Biochemist: The target is the uncharacterized Schizosaccharomyces pombe protein C22F3.15: MYNTYAIIVHVSKLRNSHLFANASAIPNLQAVIRKKLLDSMKSRQKDVASTLKVFLSEIEYANKSSKPVTTDLDVLRVLKKNIKKRKQAIEQFRKAERLDLAEKEESQIQTLRQFLPEHASNI

The starting nanobody, numbered sequentially along its chain, is: QVQLVETGGGLVQPGGSLRLSCTASGFPISKLTLRWVRQAPGKGLEWLSGILKLGSVITYADSVKGRFTISRDNAKNTLYLQMNSLQPDDTAVYFCAAYRSAGGSGGSPGRGKNYWGQGTQVTVSS

The two are predicted to dock like this:
């Protein structure tokens, strides 16, 4: 276990306070997503919960493979890939005249986009 | 009942631009999946662009990608199509269409309703 205090002292020897505020004290993204899942289950938001369960299952499956998801950057890559696959499904549903299913995919994309940083939210 | 009226068509020279508007009445467009479709003389319908109900997914046909931009203004209840770099083969009647889902979490497939405007003529000619 790495001490946050020791990390802050090391960073301050380098340059400035902006780095220590962001780099080591922020909860990891996977934990933020798990908290949202728990909150959505408590508030009975079943569609949100189902979307997050499926996403977290993809993370857990990847962690049992040769390509583990261990960093926030890894989680962001999986988020972006998942959203891209859902946009591809939307196009397929549109061509099949299944706009009902396309709208469901959009709702799931909107759930997942809330975890993207601002500069990546346009995907 | 959702009613759709397209405006903004007309005659334009090749390379020119037009902005089409589609004003909805009877239902908020923020709750509709919206799209533009065109019909060239003697041809079938060609889907051009769509914006899904939540406004967060926008798609374009390859034939218009980069030249056309779909947008909506929920406060004015109006859908737009900005068309740039127009060419003679863009000549068509342009329709807006709206899909209103049946509501609920998953109902029967195809139970939503589609609404169409009467169309607006766009002619690209020198």
């Amino acid at each position: 276990m790495y001490n946050t205090y020791a990390i802050i002292v090391h960073v301050s020897k380098l340059r400035n306070s902006h780095l220590f505020a962001n780099a080591s004290a922020i909860p990891n993204l996977q934990a933020v997503i798990r908290k949202k899942l728990l909150d959505s289950m408590k508030s009975r938001q079943k569609d949100v919960a189902s979307t997050l369960k499926v996403f977290l299952s993809e993370i857990e499956y990847a962690n049992k493979s040769s390509k583990p998801v261990t960093t926030d950057l890894d989680v962001l890559r999986v988020l972006k890939k998942n959203i891209k696959k859902r946009k591809q499904a939307i196009e397929q549903f549109r061509k099949a005249e299944r706009l009902d299913l396309a709208e469901k995919e959009e709702s799931q994309i909107q759930t997942l986009r809330q975890f993207l940083p601002e500069h990546a939210s346009n995907i | 009942q959702v009613q759709l009226v397209e405006t903004g068509g007309g005659l334009v020279q090749p390379g020119g631009s037009l902005r089409l508007s589609c004003t909805a009445s009877g239902f908020p467009i923020s709750k509709l999946t919206l799209r533009w479709v065109r019909q060239a003389p003697g041809k079938g319908l060609e889907w051009l662009s769509g914006i899904l109900k939540l406004g967060s997914v926008i798609t374009y046909a390859d034939s218009v990608k980069g030249r056309f931009t779909i947008s909506r203004d929920n406060a004015k209840n109006t859908l737009y199509l900005q068309m740039n770099s127009l060419q003679p083969d863009d000549t068509a009647v342009y329709f807006c269409a709206a899909y209103r889902s049946a509501g609920g979490s998953g109902g029967s497939p195809g139970r939503g309703k589609n609404y169409w405007g009467q169309g607006t003529q766009v002619t690209v000619s020198s």

Structural biologist: All structures and outcomes here are computed predictions, untested by experiment.

Biochemist: I claim that the binder with L54K and G55K beats the starting design. Agree or disagree?

Structural biologist: Disagree; it is predicted to bind far worse. In CDR2, L54 rests against target E106, S107 and Q110, and the backbones of L54 and G55 hydrogen-bond to E106. With the lysines, no reliable binding arrangement emerges. Adjacent long, charged side chains may disrupt this turn, but neither can be blamed alone.

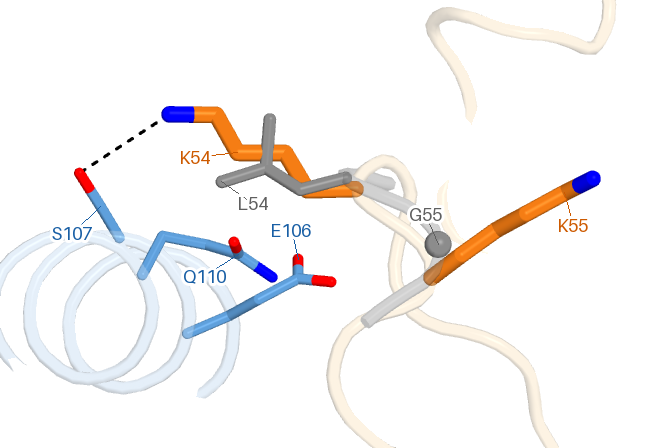
L54K and G55K near target E106, S107 and Q110, with old side chains gray, new ones orange and target residues blue. Only one of the repeated predictions is pictured each time, with dashes for its possible hydrogen bonds; the discussion ignores those that don't recur across predictions.

Biochemist: If we introduce L54N and V57M, should the binder improve?

Structural biologist: No, expect no meaningful change. N54 loses leucine's contacts, while M57 keeps target I90 and trades E106 for K87 and R94. The binder shifts, and its R35 forms a salt bridge with target E97. Such gains may offset the lost backbone bonds to E106.

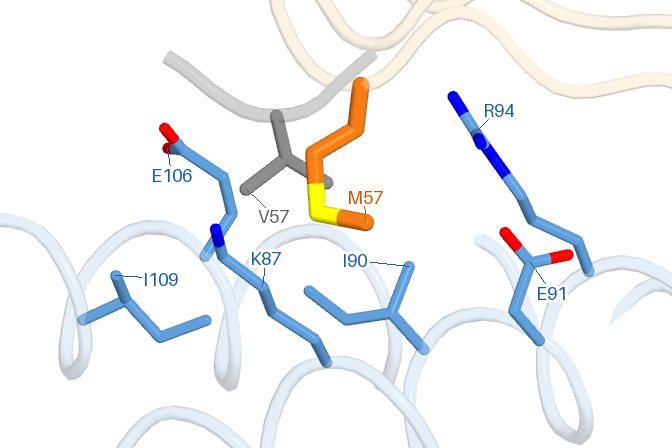
V57M among target K87, I90, E91, R94, E106 and I109.

Biochemist: After K53N and T59K, how well does it bind?

Structural biologist: Less well, by prediction. Neutral N53 still touches target E103 but cannot keep lysine's salt bridge. K59 leans on target E91, which threonine only grazes, and binder V57 loses its hold on I90 and E106. The missing charge pair plausibly contributes.

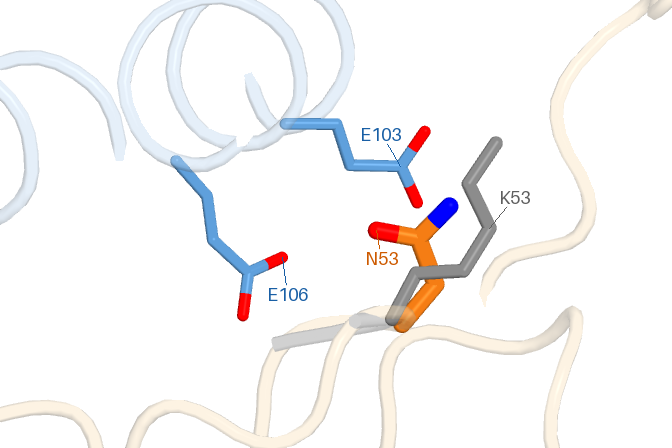
K53N beside target E103 and E106.

Biochemist: Say what L52T and G106Y do to the interaction.

Structural biologist: They are predicted to loosen it greatly. Binder L52 nestles against target I90, A102 and E106, whereas G106 in CDR3 only brushes target K104. The new design cannot be placed with confidence. Shorter, polar threonine may fill leucine's site poorly, though the bulky tyrosine could also interfere.

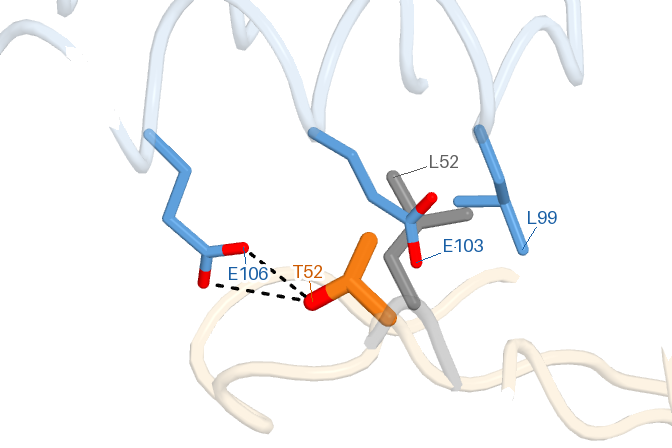
L52T near target L99, E103 and E106, with the old binder laid onto the new pose.

Biochemist: Should the design with Y99H and P109G bind worse than the running best?

Structural biologist: No, it is expected to bind about the same. Binder Y99 lies against target L99, D100 and E103. Histidine keeps the first two and hydrogen-bonds to E103, suggesting that another ring can serve. G109 gives up only faint contacts with target R98 and D100.

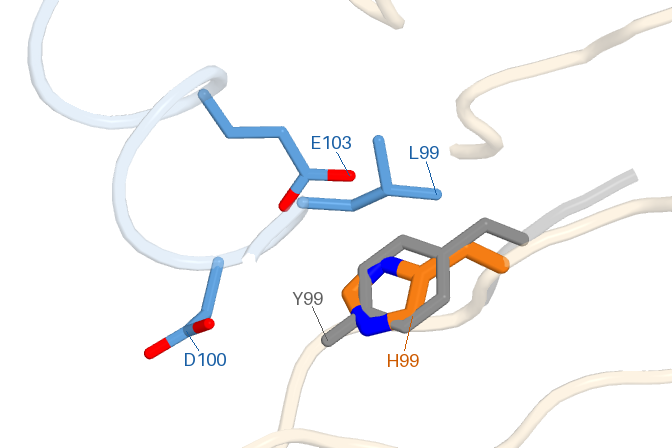
Y99H beside target L99, D100 and E103.

Biochemist: Do S105G and P109G improve the fit at the interface?

Structural biologist: No, predicted binding is essentially unchanged. Both original CDR3 residues merely skim the target, and neither glycine makes a lasting contact. Binder R111 gains a salt bridge with target D100, without evident net benefit.

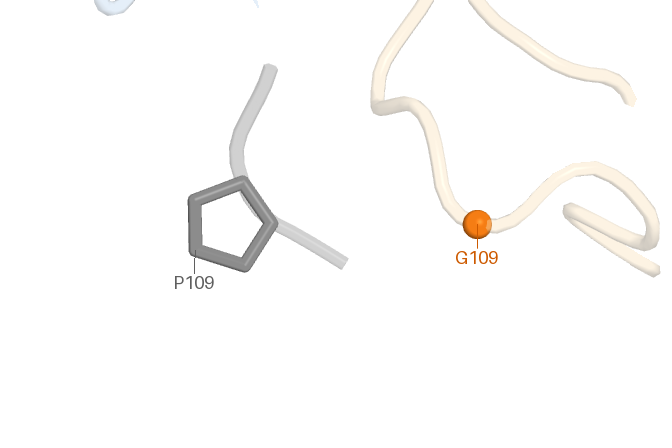
P109G, with the old binder laid onto the new pose and no target residue near enough to draw.

Biochemist: I claim that K53N with G106Q makes a better binder. Agree or disagree?

Structural biologist: Disagree; modelled binding is worse. N53 keeps the backbone bond to target E106 but again loses the E103 salt bridge. Q106 just grazes target D47 instead of K104. The decline comes despite new hydrogen bonds elsewhere, and since both K53N designs suffer, the positive charge probably matters.

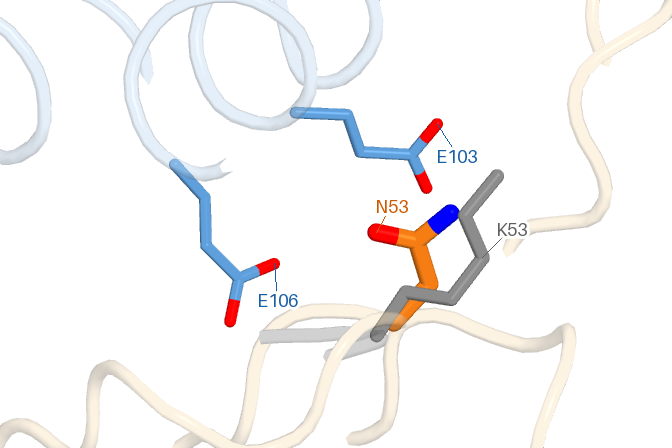
K53N with target E103 and E106.

Biochemist: If we introduce S56D and P109S, should we expect improvement?

Structural biologist: No, expect a decline. The binder's S56 side chain hydrogen-bonds to target E106 and R113. Aspartate gains a salt bridge with R113 and a hydrogen bond to Q110, but puts negative charge beside E106, and that repulsion may outweigh the gains. S109 loses proline's marginal contacts.

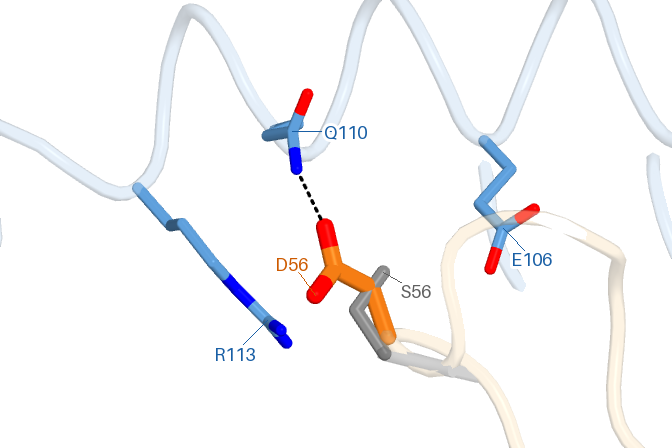
S56D among target E106, Q110 and R113.

Biochemist: After G55H and S56Q, how well does it bind?

Structural biologist: About as well as before, the predictions say. H55 preserves the backbone bond to target E106, so glycine seems dispensable. Uncharged Q56 still hydrogen-bonds to target R113 and exchanges serine's side-chain bond to E106 for packing against E106 and Q110. The starting design remains the running best.

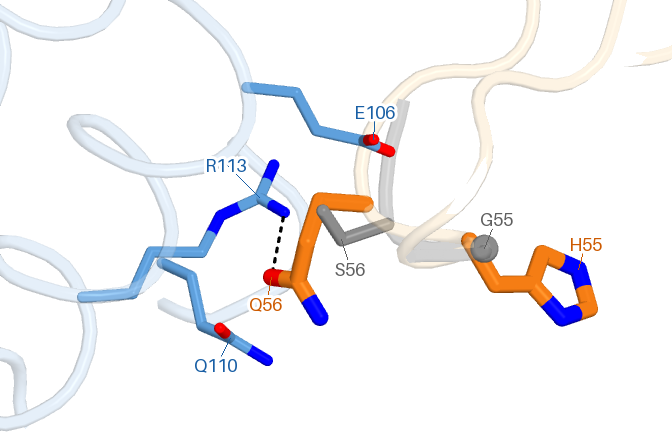
S56Q and G55H near target E106, Q110 and R113.

Biochemist: Say what L54I does to the interaction.

Structural biologist: It is predicted to tighten it, making this the running best. Isoleucine touches the same target residues as leucine, E106, S107 and Q110, while binder S56 gains a hydrogen bond to Q110. Branching nearer the backbone may adjust the loop, though the contacts at 54 themselves explain nothing.

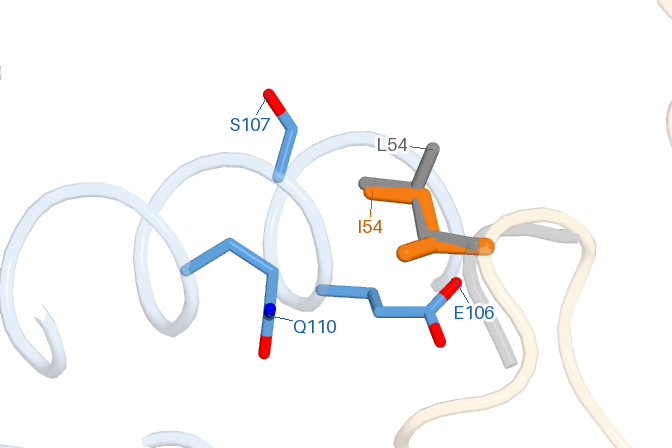
L54I against target E106, S107 and Q110.

Biochemist: Should adding L52H and S101H make it bind worse than that running best?

Structural biologist: Yes, far worse by prediction. The binder sits differently, with H52 against target R94 instead of I90, A102 and E106. H101 hydrogen-bonds to target E103, which serine hardly reaches. A polar ring may be a poor match for leucine's largely nonpolar site, although the replacements are not separated.

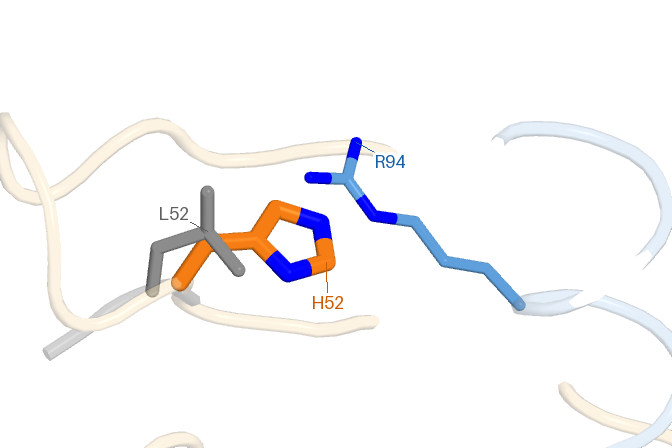
L52H near target R94, with the old binder laid onto the new pose.

Biochemist: Do I54L and K113R improve complementarity?

Structural biologist: No, computed binding probably worsens. L54 keeps isoleucine's contacts, but binder S56 loses its hydrogen bond to target Q110. Neither lysine nor arginine at binder position 113 engages the target consistently, so undoing L54I is the likelier cause. I54 stays.

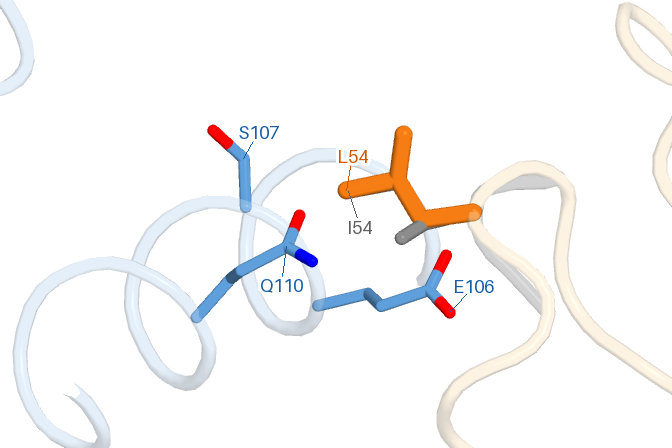
I54L against target E106, S107 and Q110.

Biochemist: I claim that T33S with S56L beats the running best. Agree or disagree?

Structural biologist: Agree, it is predicted to bind better, and both replacements carry forward. L56 gives up serine's side-chain hydrogen bonds, keeps the backbone bond to target E106, and lies against E106, Q110 and R113. Those polar residues have carbon-rich stems that leucine can plausibly cover. In CDR1, S33 keeps threonine's hydrogen bond to target E103 but loses L99. Either replacement could contribute to the gain.

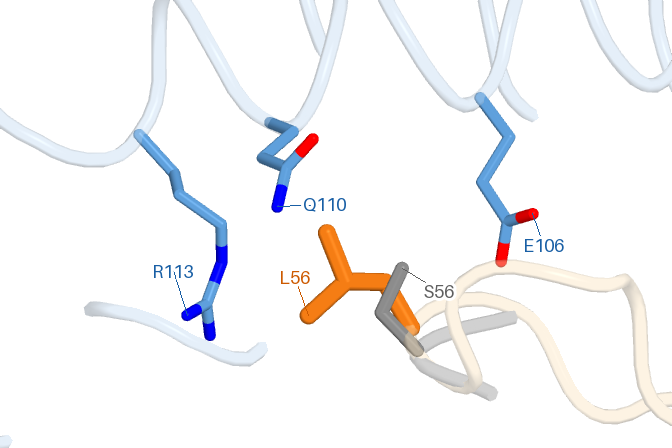
S56L among target E106, Q110 and R113.

Biochemist: If we introduce L56Q and G110E, should the binder improve?

Structural biologist: No, expect a large decline. The running best has L56's packing and a backbone bond from binder G110 to target D100, whereas this design has no dependable placement. Glutamine at 56 is tolerated alongside G55H, so suspicion falls on glutamate at 110, which could restrict the loop or repel D100. Losing leucine may add to the cost.

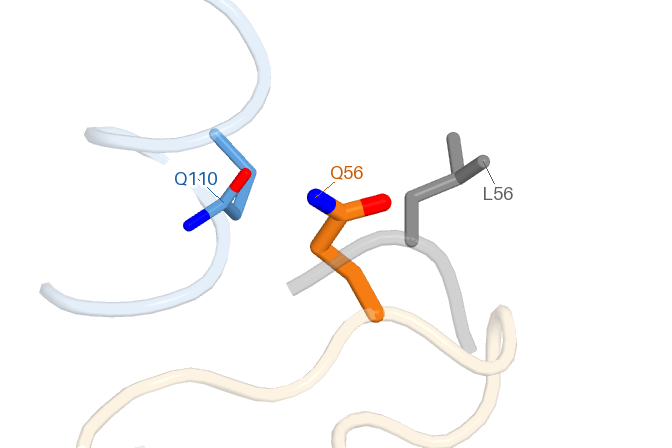
L56Q near target Q110, with the old binder laid onto the new pose.

Biochemist: After L52V, how well does it bind?

Structural biologist: Less well than the running best, by prediction. Valine touches target E103 and E106 but no longer reaches I90 or A102, and binder K53 loses its salt bridge. This single replacement suggests that being hydrophobic is insufficient here without leucine's reach.

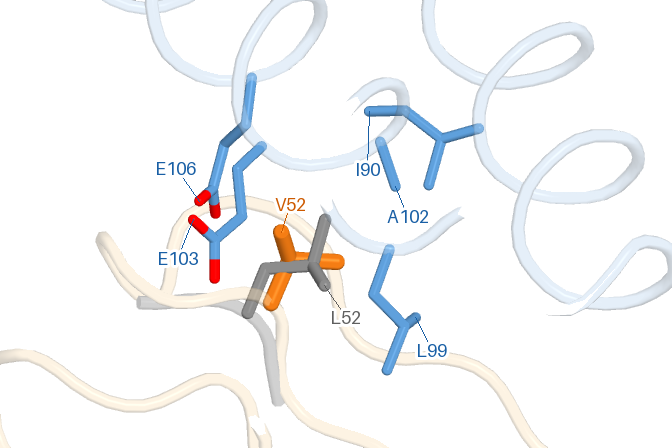
L52V among target I90, L99, A102, E103 and E106.

Biochemist: Say what I54L and S105G do to the interaction.

Structural biologist: They tighten it slightly in the prediction, giving a new running best. L54 keeps the same target partners, binder position 105 has no lasting contact before or after, and V57 loses some packing against target E106. The contacts do not explain the gain.

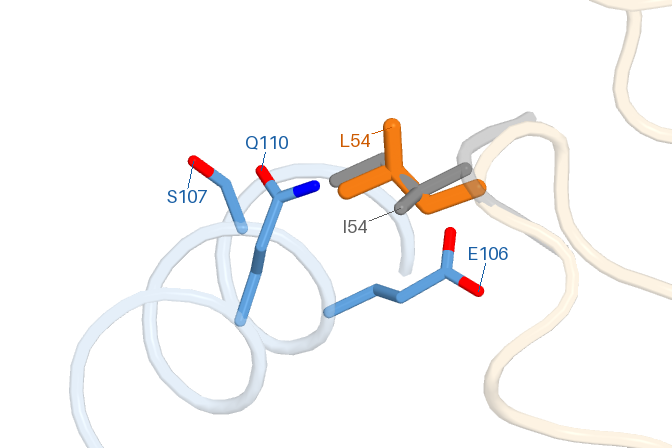
I54L beside target E106, S107 and Q110.

Biochemist: Should the design with V57F and P109G bind worse than the running best?

Structural biologist: Yes, its predicted binding is probably worse. F57 keeps target I90 and adds K87 and E91, but loses valine's backbone bond to E106. G109, like proline, hardly meets the target. The larger ring may pull the CDR2 backbone out of position.

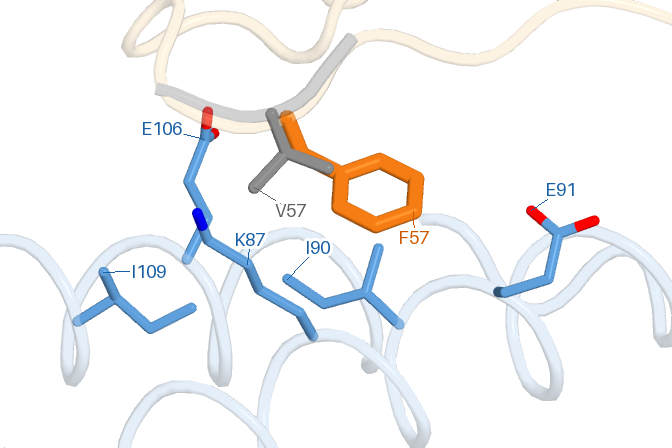
V57F among target K87, I90, E91, E106 and I109.

Biochemist: Which design is best overall?

Structural biologist: The one carrying T33S, S56L and S105G, with leucine restored at 54. It is predicted to bind far better than the start, with a confidently modelled interface: QVQLVETGGGLVQPGGSLRLSCTASGFPISKLSLRWVRQAPGKGLEWLSGILKLGLVITYADSVKGRFTISRDNAKNTLYLQMNSLQPDDTAVYFCAAYRSAGGGGGSPGRGKNYWGQGTQVTVSS

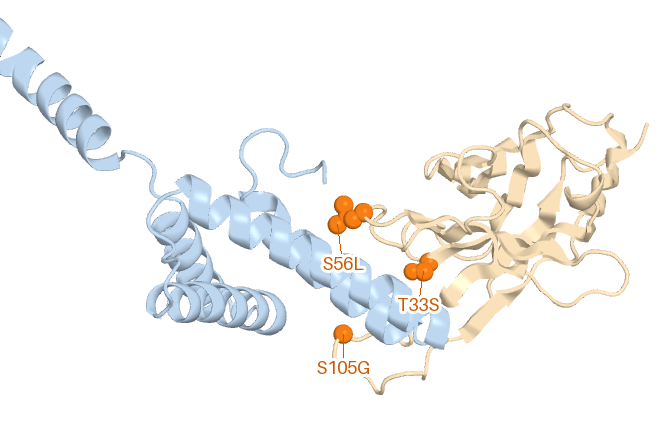
The final complex, with the target pale blue, the binder pale orange and side chains that differ from the start as orange spheres.

Biochemist: What does this target want from a binder?

Structural biologist: The predictions favor a CDR2 whose backbone, from 53 through 57, hydrogen-bonds to target E106, surrounded by aliphatic side chains. That means leucine at 52 reaching target I90 and A102, leucine or isoleucine at 54, and valine at 57. Leucine at 56, favored together with serine at 33, covers target Q110 and R113.

Target E103 is best served by a positive charge at binder position 53 and a small hydrogen-bonding residue at 33. A ring at binder position 99 covers target L99 and D100, while framework W47, never varied, rests on target R94.

The predictions discourage shorter or polar residues at 52 and losing the charge at 53. Paired replacements also warn against lysines at 54 and 55, acidic residues at binder positions 56 and 110, and possibly phenylalanine at 57. Binder positions 105 and 109 contribute little direct contact and appear able to accept glycine.